# Mutating a minibinder against a DinB superfamily protein

The surface covered by this 78-residue minibinder lay on a DinB superfamily protein from Thermoactinomycetaceae. It comprised a helical face with exposed tyrosine and methionine, a loop bearing an aspartate and an arginine, and a short strand segment containing proline.

Target sequence: MTHLQQIRTALLEELQPLSNEQYNMKPDSSRWSIAQVLDHLILTERYIVSMISKVAKENELSHTPDKPIHFVADRSRKVEAPDRLSPKADYYAKEELVQKLEQTRKRTQSFIAEHKEEELIKRSMPHPALGDLNLKQYIEFIGYHEERHLTQIRELKEIIAKK

Starting binder: MIRLFFISDDDLDKLTAKQFKYLMFIEYSAGKVRKLRAEGYSEDEILAIMLKKLRKIFPHEDDEINERYIDEFLEELQ

Structure prediction before any mutation:
Amino acid sequence: MTHLQQIRTALLEELQPLSNEQYNMKPDSSRWSIAQVLDHLILTERYIVSMISKVAKENELSHTPDKPIHFVADRSRKVEAPDRLSPKADYYAKEELVQKLEQTRKRTQSFIAEHKEEELIKRSMPHPALGDLNLKQYIEFIGYHEERHLTQIRELKEIIAKK
Amino acid sequence: MIRLFFISDDDLDKLTAKQFKYLMFIEYSAGKVRKLRAEGYSEDEILAIMLKKLRKIFPHEDDEINERYIDEFLEELQ
């Protein structure tokens, strides 16, 4: 879980100096603001943790080979987010987003603390885009997905700085 | 009949693992369905394509149950 912690630390450092206005500035009509990217991160992590919490309680075991999910961090590969995981608003308060990021991560950390790694690798859930993943890989996915969007946020900050 | 597509974020914790598997399949399929509709596929053709994929996830589930979830999804996505 060190990668997950390292990425969150880097994300919070990138966000710290930004104003409410900078959070909500869209690069153009077709691209998300930093705030919208953060809402997508929150929604995705909550969805994944809700799902793996249910799968972790199943009696049936399933085994699947590890997959190279580190490619999720690669922004050159386009993946369309489901409607549920798309940002819900055009404007967000910075304080509320940071609080939700932290609250959501606490739930993720509680799940990780409650389960042994060997229990996580013995259960899986099909991911429509990535194939069948075990629960440890879904936790790793949260980190790589956040890393993908950390890169996006850094790009958005460059755009905002040039305006 | 449970309308999974409209379930609120607050109610996700109420789903069974099986219901969550259906929800995830449905929600990640929306882009594919929109593309197939734009390409001129009929609703019956789209149902058949989706049913084939859903059988891989639930190989022992009754086709009637799988079809019901797909039909509900296709209606809601219009």
């Amino acid at each position: 879980m060190t990668h997950l912690q390292q990425i969150r630390t880097a994300l919070l450092e990138e966000l710290q100096p930004l104003s409410n206005e900078q959070y909500n500035m869209k690069p153009d009509s077709s691209r998300w603001s930093i705030a919208q990217v953060l809402d997508h991160l929150i929604l995705t992590e909550r969805y994944i943790v809700s799902m793996i919490s249910k799968v972790a309680k199943e009696n049936e075991l399933s085994h699947t080979p590890d997959k190279p999910i580190h490619f999720v961090a690669d922004r050159s590969r386009k993946v369309e987010a489901p409607d549920r995981l798309s940002p819900k608003a055009d404007y967000y308060a910075k304080e509320e987003l940071v609080q939700k990021l932290e609250q959501t991560r606490k739930r993720t950390q509680s799940f990780i603390a409650e389960h042994k790694e060997e229990e996580l690798i013995k259960r899986s859930m099909p991911h429509p885009a990535l194939g069948d993943l075990n629960l440890k890989q879904y936790i790793e996915f949260i980190g790589y997905h956040e890393e993908r969007h950390l890169t996006q946020i850094r790009e958005l900050k460059e755009i905002i700085a040039k305006k | 009949m449970i309308r999974l597509f409209f379930i609120s974020d607050d109610d996700l914790d109420k789903l069974t693992a099986k219901q969550f598997k259906y929800l995830m399949f449905i929600e990640y399929s929306a882009g594919k369905v929109r593309k197939l509709r734009a390409e001129g596929y009929s609703e019956d053709e789209i149902l058949a394509i989706m049913l084939k994929k859903l059988r891989k996830i639930f190989p022992h589930e009754d086709d009637e149950i799988n079809e019901r979830y797909i039909d509900e999804f296709l209606e809601e996505l219009q």

All the structures and outcomes described here were computed, and none was verified by measurement.

Binder helix 2 supplied most of the starting interface. Its F20 and M24 lay against target Y47 and M51, Y28 rested on target P82, H127 and P128, and E27 and R34 paired with target R84 and D83, respectively. From binder helix 1, D9 also reached target R84, while D13 hydrogen-bonded to target S50. Each variant was made from the best design so far, the working design, and compared with it.

## E27D

What E27D did, basically, was boost predicted binding. The aspartate kept the glutamate's hydrogen bond to target Y47 and salt bridge to R84, and traded packing on P82 for packing on Y47. Binder L4 and F5 also gained backbone hydrogen bonds to target R84, so the shorter acid may have held that arginine where the binder's N-terminal loop could reach it. This variant became the working design.

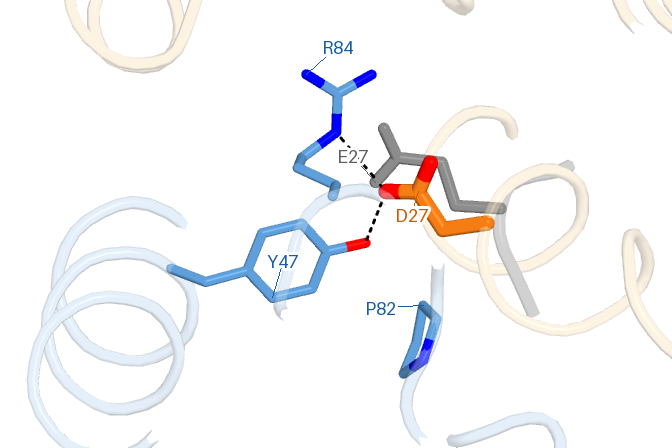
E27D, with the old side chain in gray, the new one in orange, and target Y47, P82 and R84 in blue. Dashes in these pictures mark polar contacts in a single prediction; some don't hold up in repeat predictions, and the text doesn't count them.

## I7V

In predicted affinity, I7V made no real departure from the working design and was not kept. This loop position bonded to target R84 through the backbone, which valine did too. Binder F5 and D9 lost their bonds to that arginine at no evident cost.

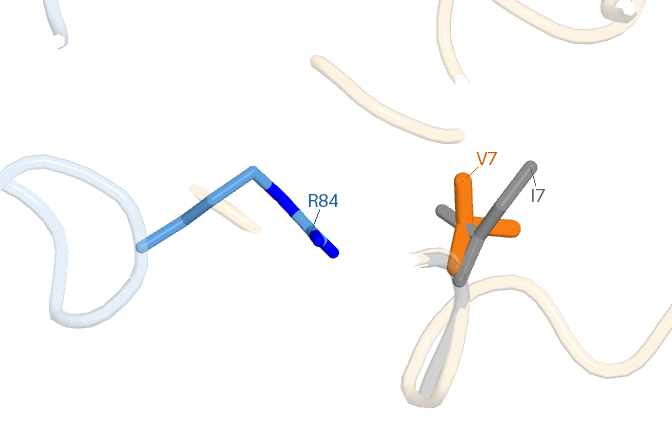
I7V beside target R84.

## F20Q and F25L

The outcome of F20Q with F25L was a large loss in modelled engagement, and both were dropped. Binder F20 had covered target Y47, S50 and M51. Glutamine still touched M51, but otherwise offered hydrogen bonds to K54 and the Y47 backbone. Further along helix 2, L25 settled against target P128, which phenylalanine had only grazed. Losing the ring at 20 plausibly hurt, although the variant did not separate the two mutations.

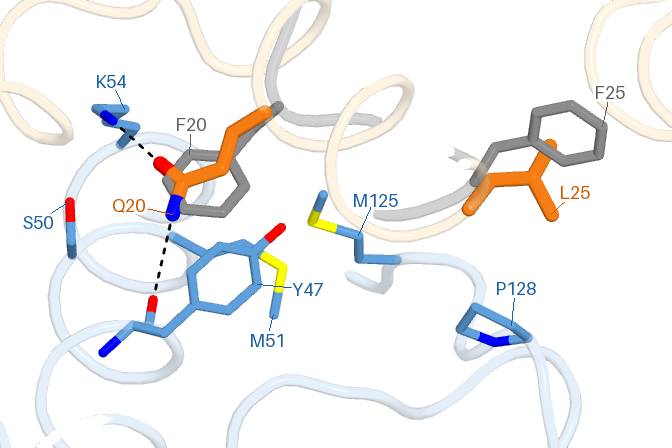
F20Q and F25L with target Y47, S50, M51, K54, M125 and P128.

## L15F

Due to L15F, the predicted interaction was undermined. In the loop between binder helices 1 and 2, L15 had made a backbone hydrogen bond to target K54. Phenylalanine lost it, and binder F20 shifted from target Y47 toward K54. The bulkier residue may have disturbed how the neighbouring helices sat, and leucine stayed.

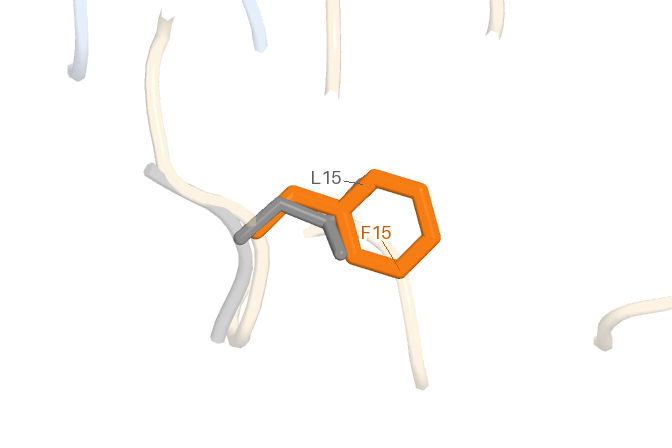
L15F, with no target residue near enough to be drawn.

## F20L and D27E

Carrying F20L and D27E, the binder was predicted to bind far less readily. L20 reached target M51 and K54 but left Y47 and S50, while E27 kept the salt bridge to target R84 without the hydrogen bond to Y47. Both positions had thus let go of the same tyrosine. Glutamate was already the poorer choice at 27, so leucine's share of the loss was uncertain. Neither was retained.

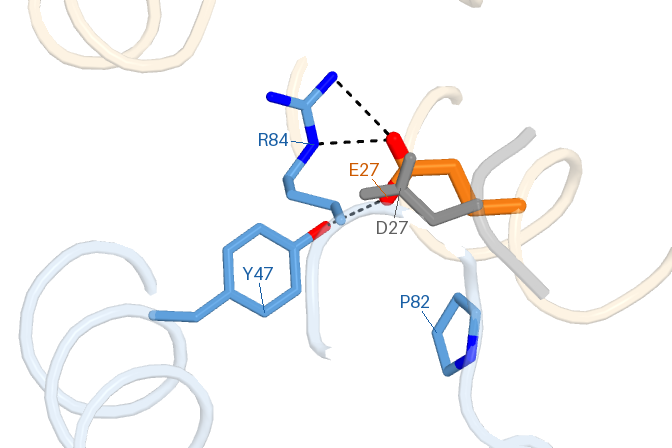
D27E with target Y47, P82 and R84.

## F25M

In essence, F25M reduced predicted binding, and it was discarded. Methionine made fuller contact with target P128 than the ring had, and binder K21 left target P126 for a salt bridge with E58. These contacts did not readily explain the decline.

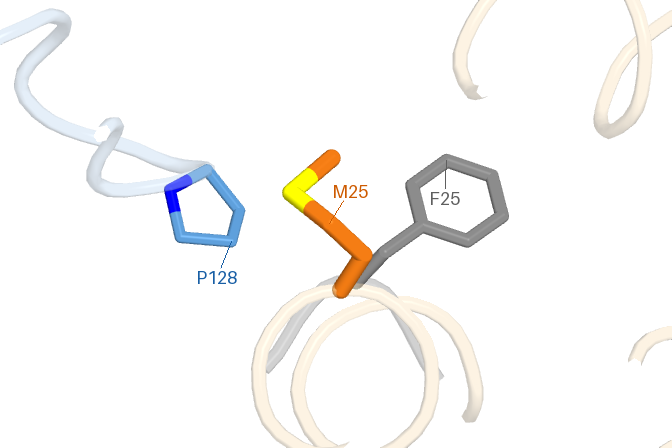
F25M next to target P128.

## D27L

Computed affinity for D27L showed a steep decline from the working design. Leucine fitted against target Y47, P82 and R84, but could form neither the hydrogen bond to the tyrosine nor the salt bridge to the arginine. Nonpolar contact was apparently no substitute, and the aspartate remained.

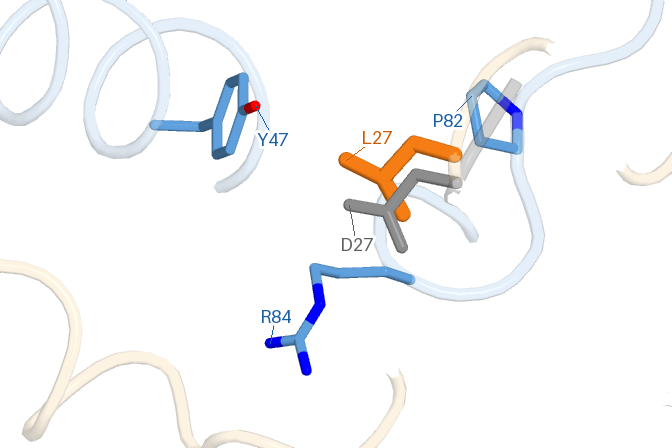
D27L among target Y47, P82 and R84.

## D27Y

For modelled engagement of the target, D27Y meant a heavy loss and was set aside. Tyrosine touched target Y47, P82 and R84 and even hydrogen-bonded to the arginine, but the salt bridge and the hydrogen bond to Y47 were gone. So were the backbone bonds from binder L4 and F5 to target R84. The series suggested that position 27 needed both negative charge and a short side chain.

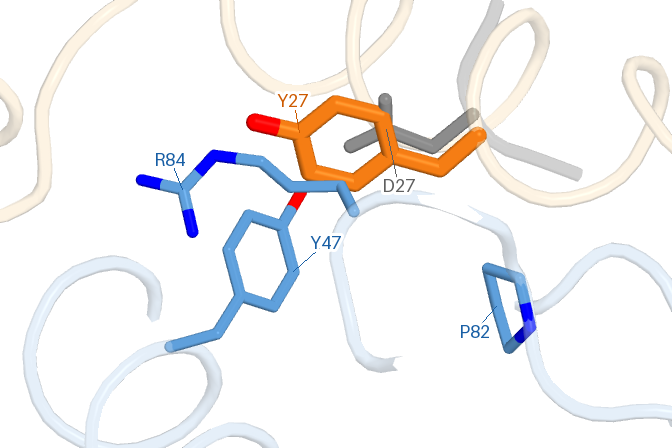
D27Y among target Y47, P82 and R84.

## L12F

With L12F, the predicted interaction was essentially undisturbed. Leucine in helix 1 had only brushed the target, whereas phenylalanine lay against its Y47, S50 and R84. However, binder D9 lost its salt bridge to target R84, and binder D13 lost its bonds to target S50 and R107. The gains and losses may have cancelled, and the mutation was not adopted.

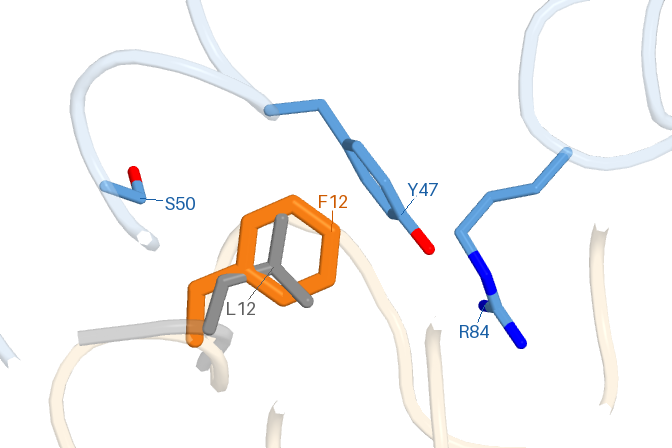
L12F with target Y47, S50 and R84.

## K21A

The K21A variant was expected to bind about as before. Alanine still touched target M125 but no longer reached P126, and binder M24 slipped off target M125. The long lysine on helix 2 therefore seemed dispensable, though the working design was left unchanged.

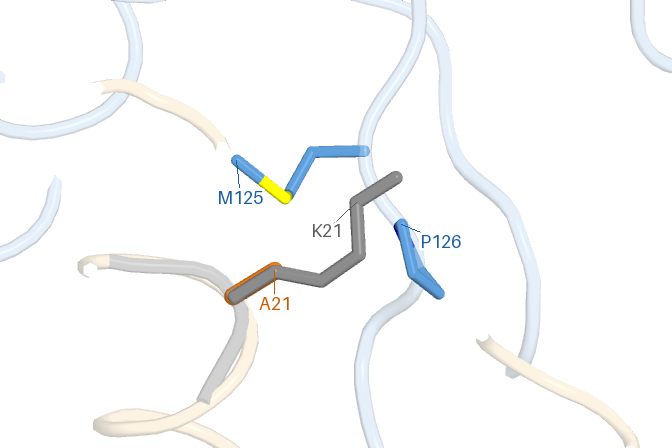
K21A beside target M125 and P126.

## F5Y

What F5Y did was leave predicted binding much as it was. This loop residue kept its backbone hydrogen bond to target R84 and added packing and a hydrogen bond with D83. Such a bond may gain little when it replaces bonds to water. The tyrosine was not carried forward.

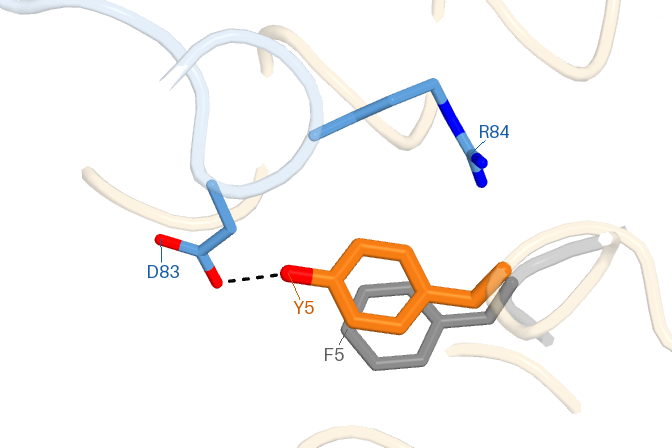
F5Y with target D83 and R84.

## D9V

Predicted affinity with D9V improved on the working design. Valine in helix 1 gave up the salt bridge to target R84 and instead nestled against that residue and L43. Binder L23 and D27 gained contacts with target R84 and P82, respectively, while binder A17 lost target V55. With D27 already pairing with the arginine, a nonpolar group was probably more useful here than another acid. This variant became the working design.

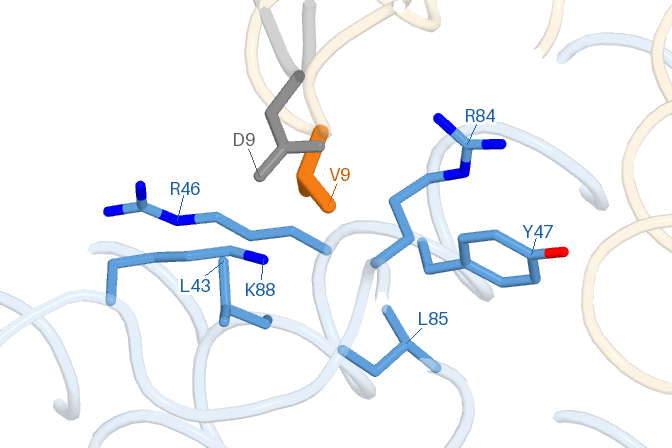
D9V with target L43, R46, Y47, R84, L85 and K88.

## I7M and K21Q

The outcome of I7M with K21Q was an improvement in computed engagement. Neither position changed partners: M7 kept the backbone bond to target R84, and Q21 stayed on target M125 and P126. Elsewhere, binder V9 reached target Y47, and binder A17 regained target V55 and added a backbone hydrogen bond to E58. The binder may have seated more closely, but neither mutation could be credited alone. Both entered the working design.

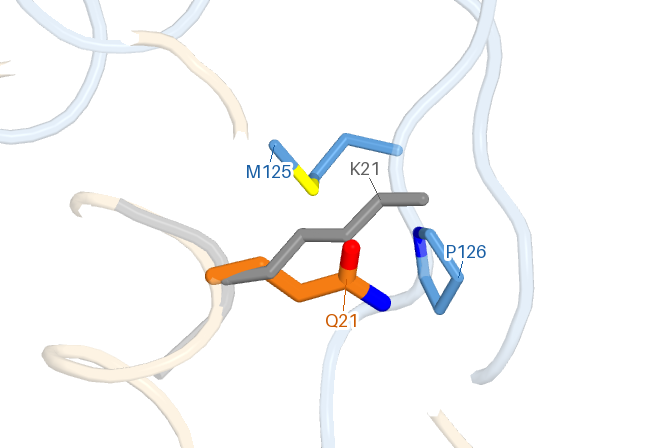
K21Q beside target M125 and P126.

## F6L

F6L left the modelled interaction about as strong as before and was not kept. The loop phenylalanine had only skimmed target R84, and leucine made no lasting contact. The backbone bond from binder F5 to target R84 and the contact of binder V9 with target Y47 both lapsed without a clear penalty.

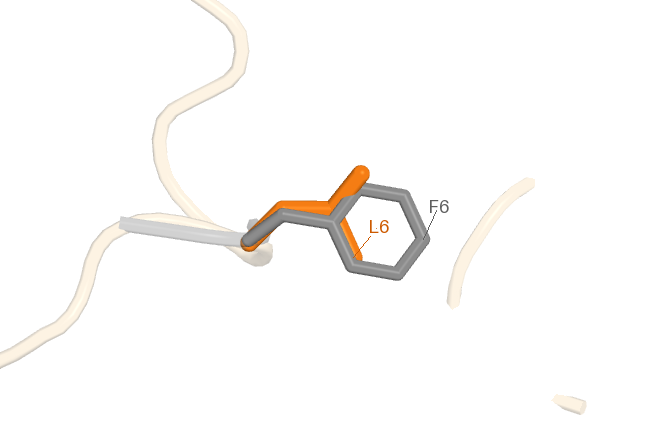
F6L, with no target residue close enough to show.

## F58M

Bearing F58M, the binder was predicted to bind much as it had. Neither side chain at this loop position held any persistent contact with the target, which fitted the result. Phenylalanine stayed.

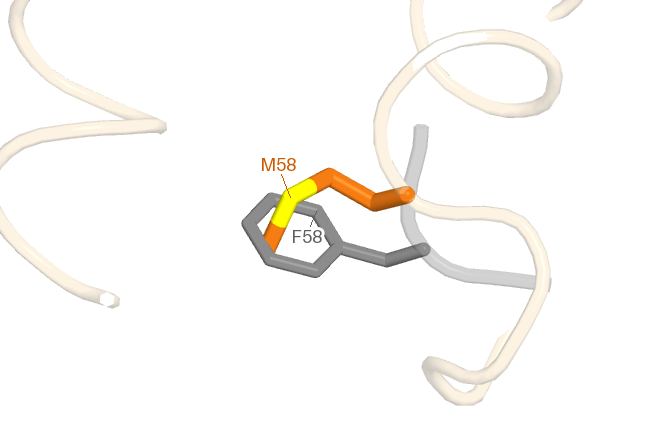
F58M, with no target residue within drawing distance.

## F5M and I57Y

Together, F5M and I57Y basically left predicted binding where it was. M5 lost the backbone bond to target R84. On helix 3, where I57 by then had no stable contact, tyrosine lay against target P126 and P128 and hydrogen-bonded to the P126 backbone. The changes may have offset each other, or each may have mattered little. Neither was adopted.

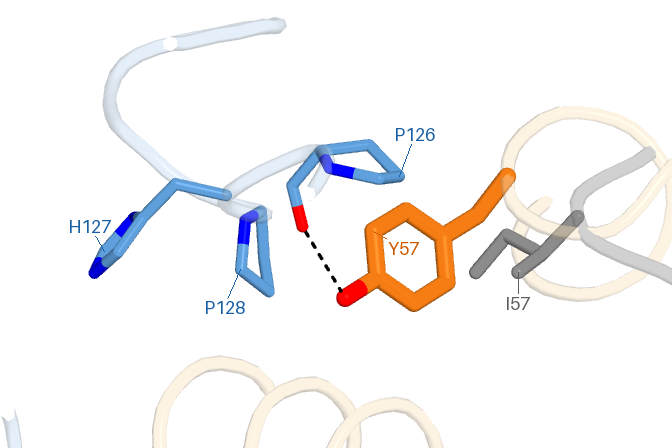
I57Y with target P126, H127 and P128.

## F5M and V9N

Expected affinity for F5M with V9N fell below that of the working design, which was retained. This time M5 kept the backbone bond to target R84. Binder V9 had touched target L43, R46, Y47 and R84, whereas asparagine engaged only R84, albeit with new hydrogen bonds. Binder D10 also lost its salt bridge to target R46, and binder L23 left target Y47. Lost nonpolar packing at 9 was the likelier cause, although V9N was not tested alone.

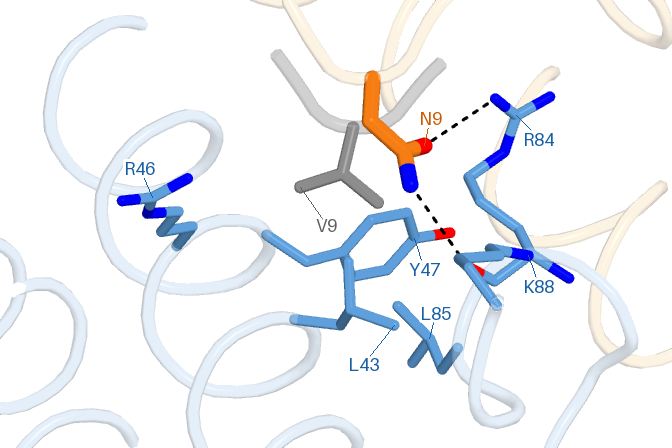
V9N with target L43, R46, Y47, R84, L85 and K88.

## F25Y

The result of F25Y for predicted engagement was no appreciable change, and it was not kept. Like phenylalanine, tyrosine made only glancing contact with target P128. Given the decline with methionine, a ring here may have mattered for reasons other than direct contact.

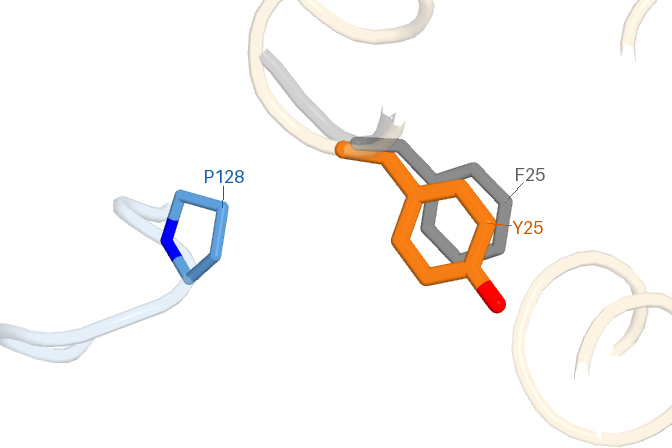
F25Y next to target P128.

## I7M, D9V, K21Q and E27D together

The best design overall carried these four mutations and was predicted to bind far better than the starting one.

Final binder: MIRLFFMSVDDLDKLTAKQFQYLMFIDYSAGKVRKLRAEGYSEDEILAIMLKKLRKIFPHEDDEINERYIDEFLEELQ

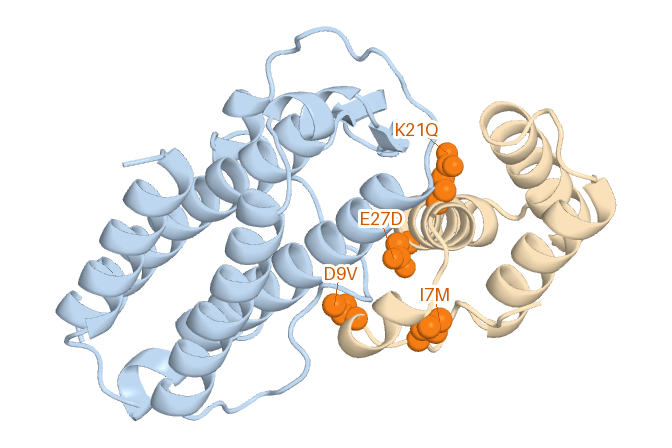
The whole final complex, with the target in pale blue, the binder in pale orange, and side chains that differ from the start as orange spheres.

The predictions favored a binder organized around target Y47 and R84. The clearest preference was for aspartate at binder position 27, bonding to both, while the N-terminal loop held the arginine through backbone bonds and tolerated several side-chain changes. At binder position 9 they favored a small nonpolar residue against target L43, R46 and Y47. They also appeared to favor phenylalanine at 20 over target Y47 and M51, although it was only ever replaced alongside another mutation. Binder D13, M24, Y28 and R34 made contacts in both the starting and final designs, but their preferences went untested.

The predictions disfavored a longer or uncharged residue at binder position 27, phenylalanine at 15, methionine in place of a ring at 25, and probably a polar residue at 9. Extra contacts from aromatic residues at 5, 12 and 57 brought no evident gain in predicted binding.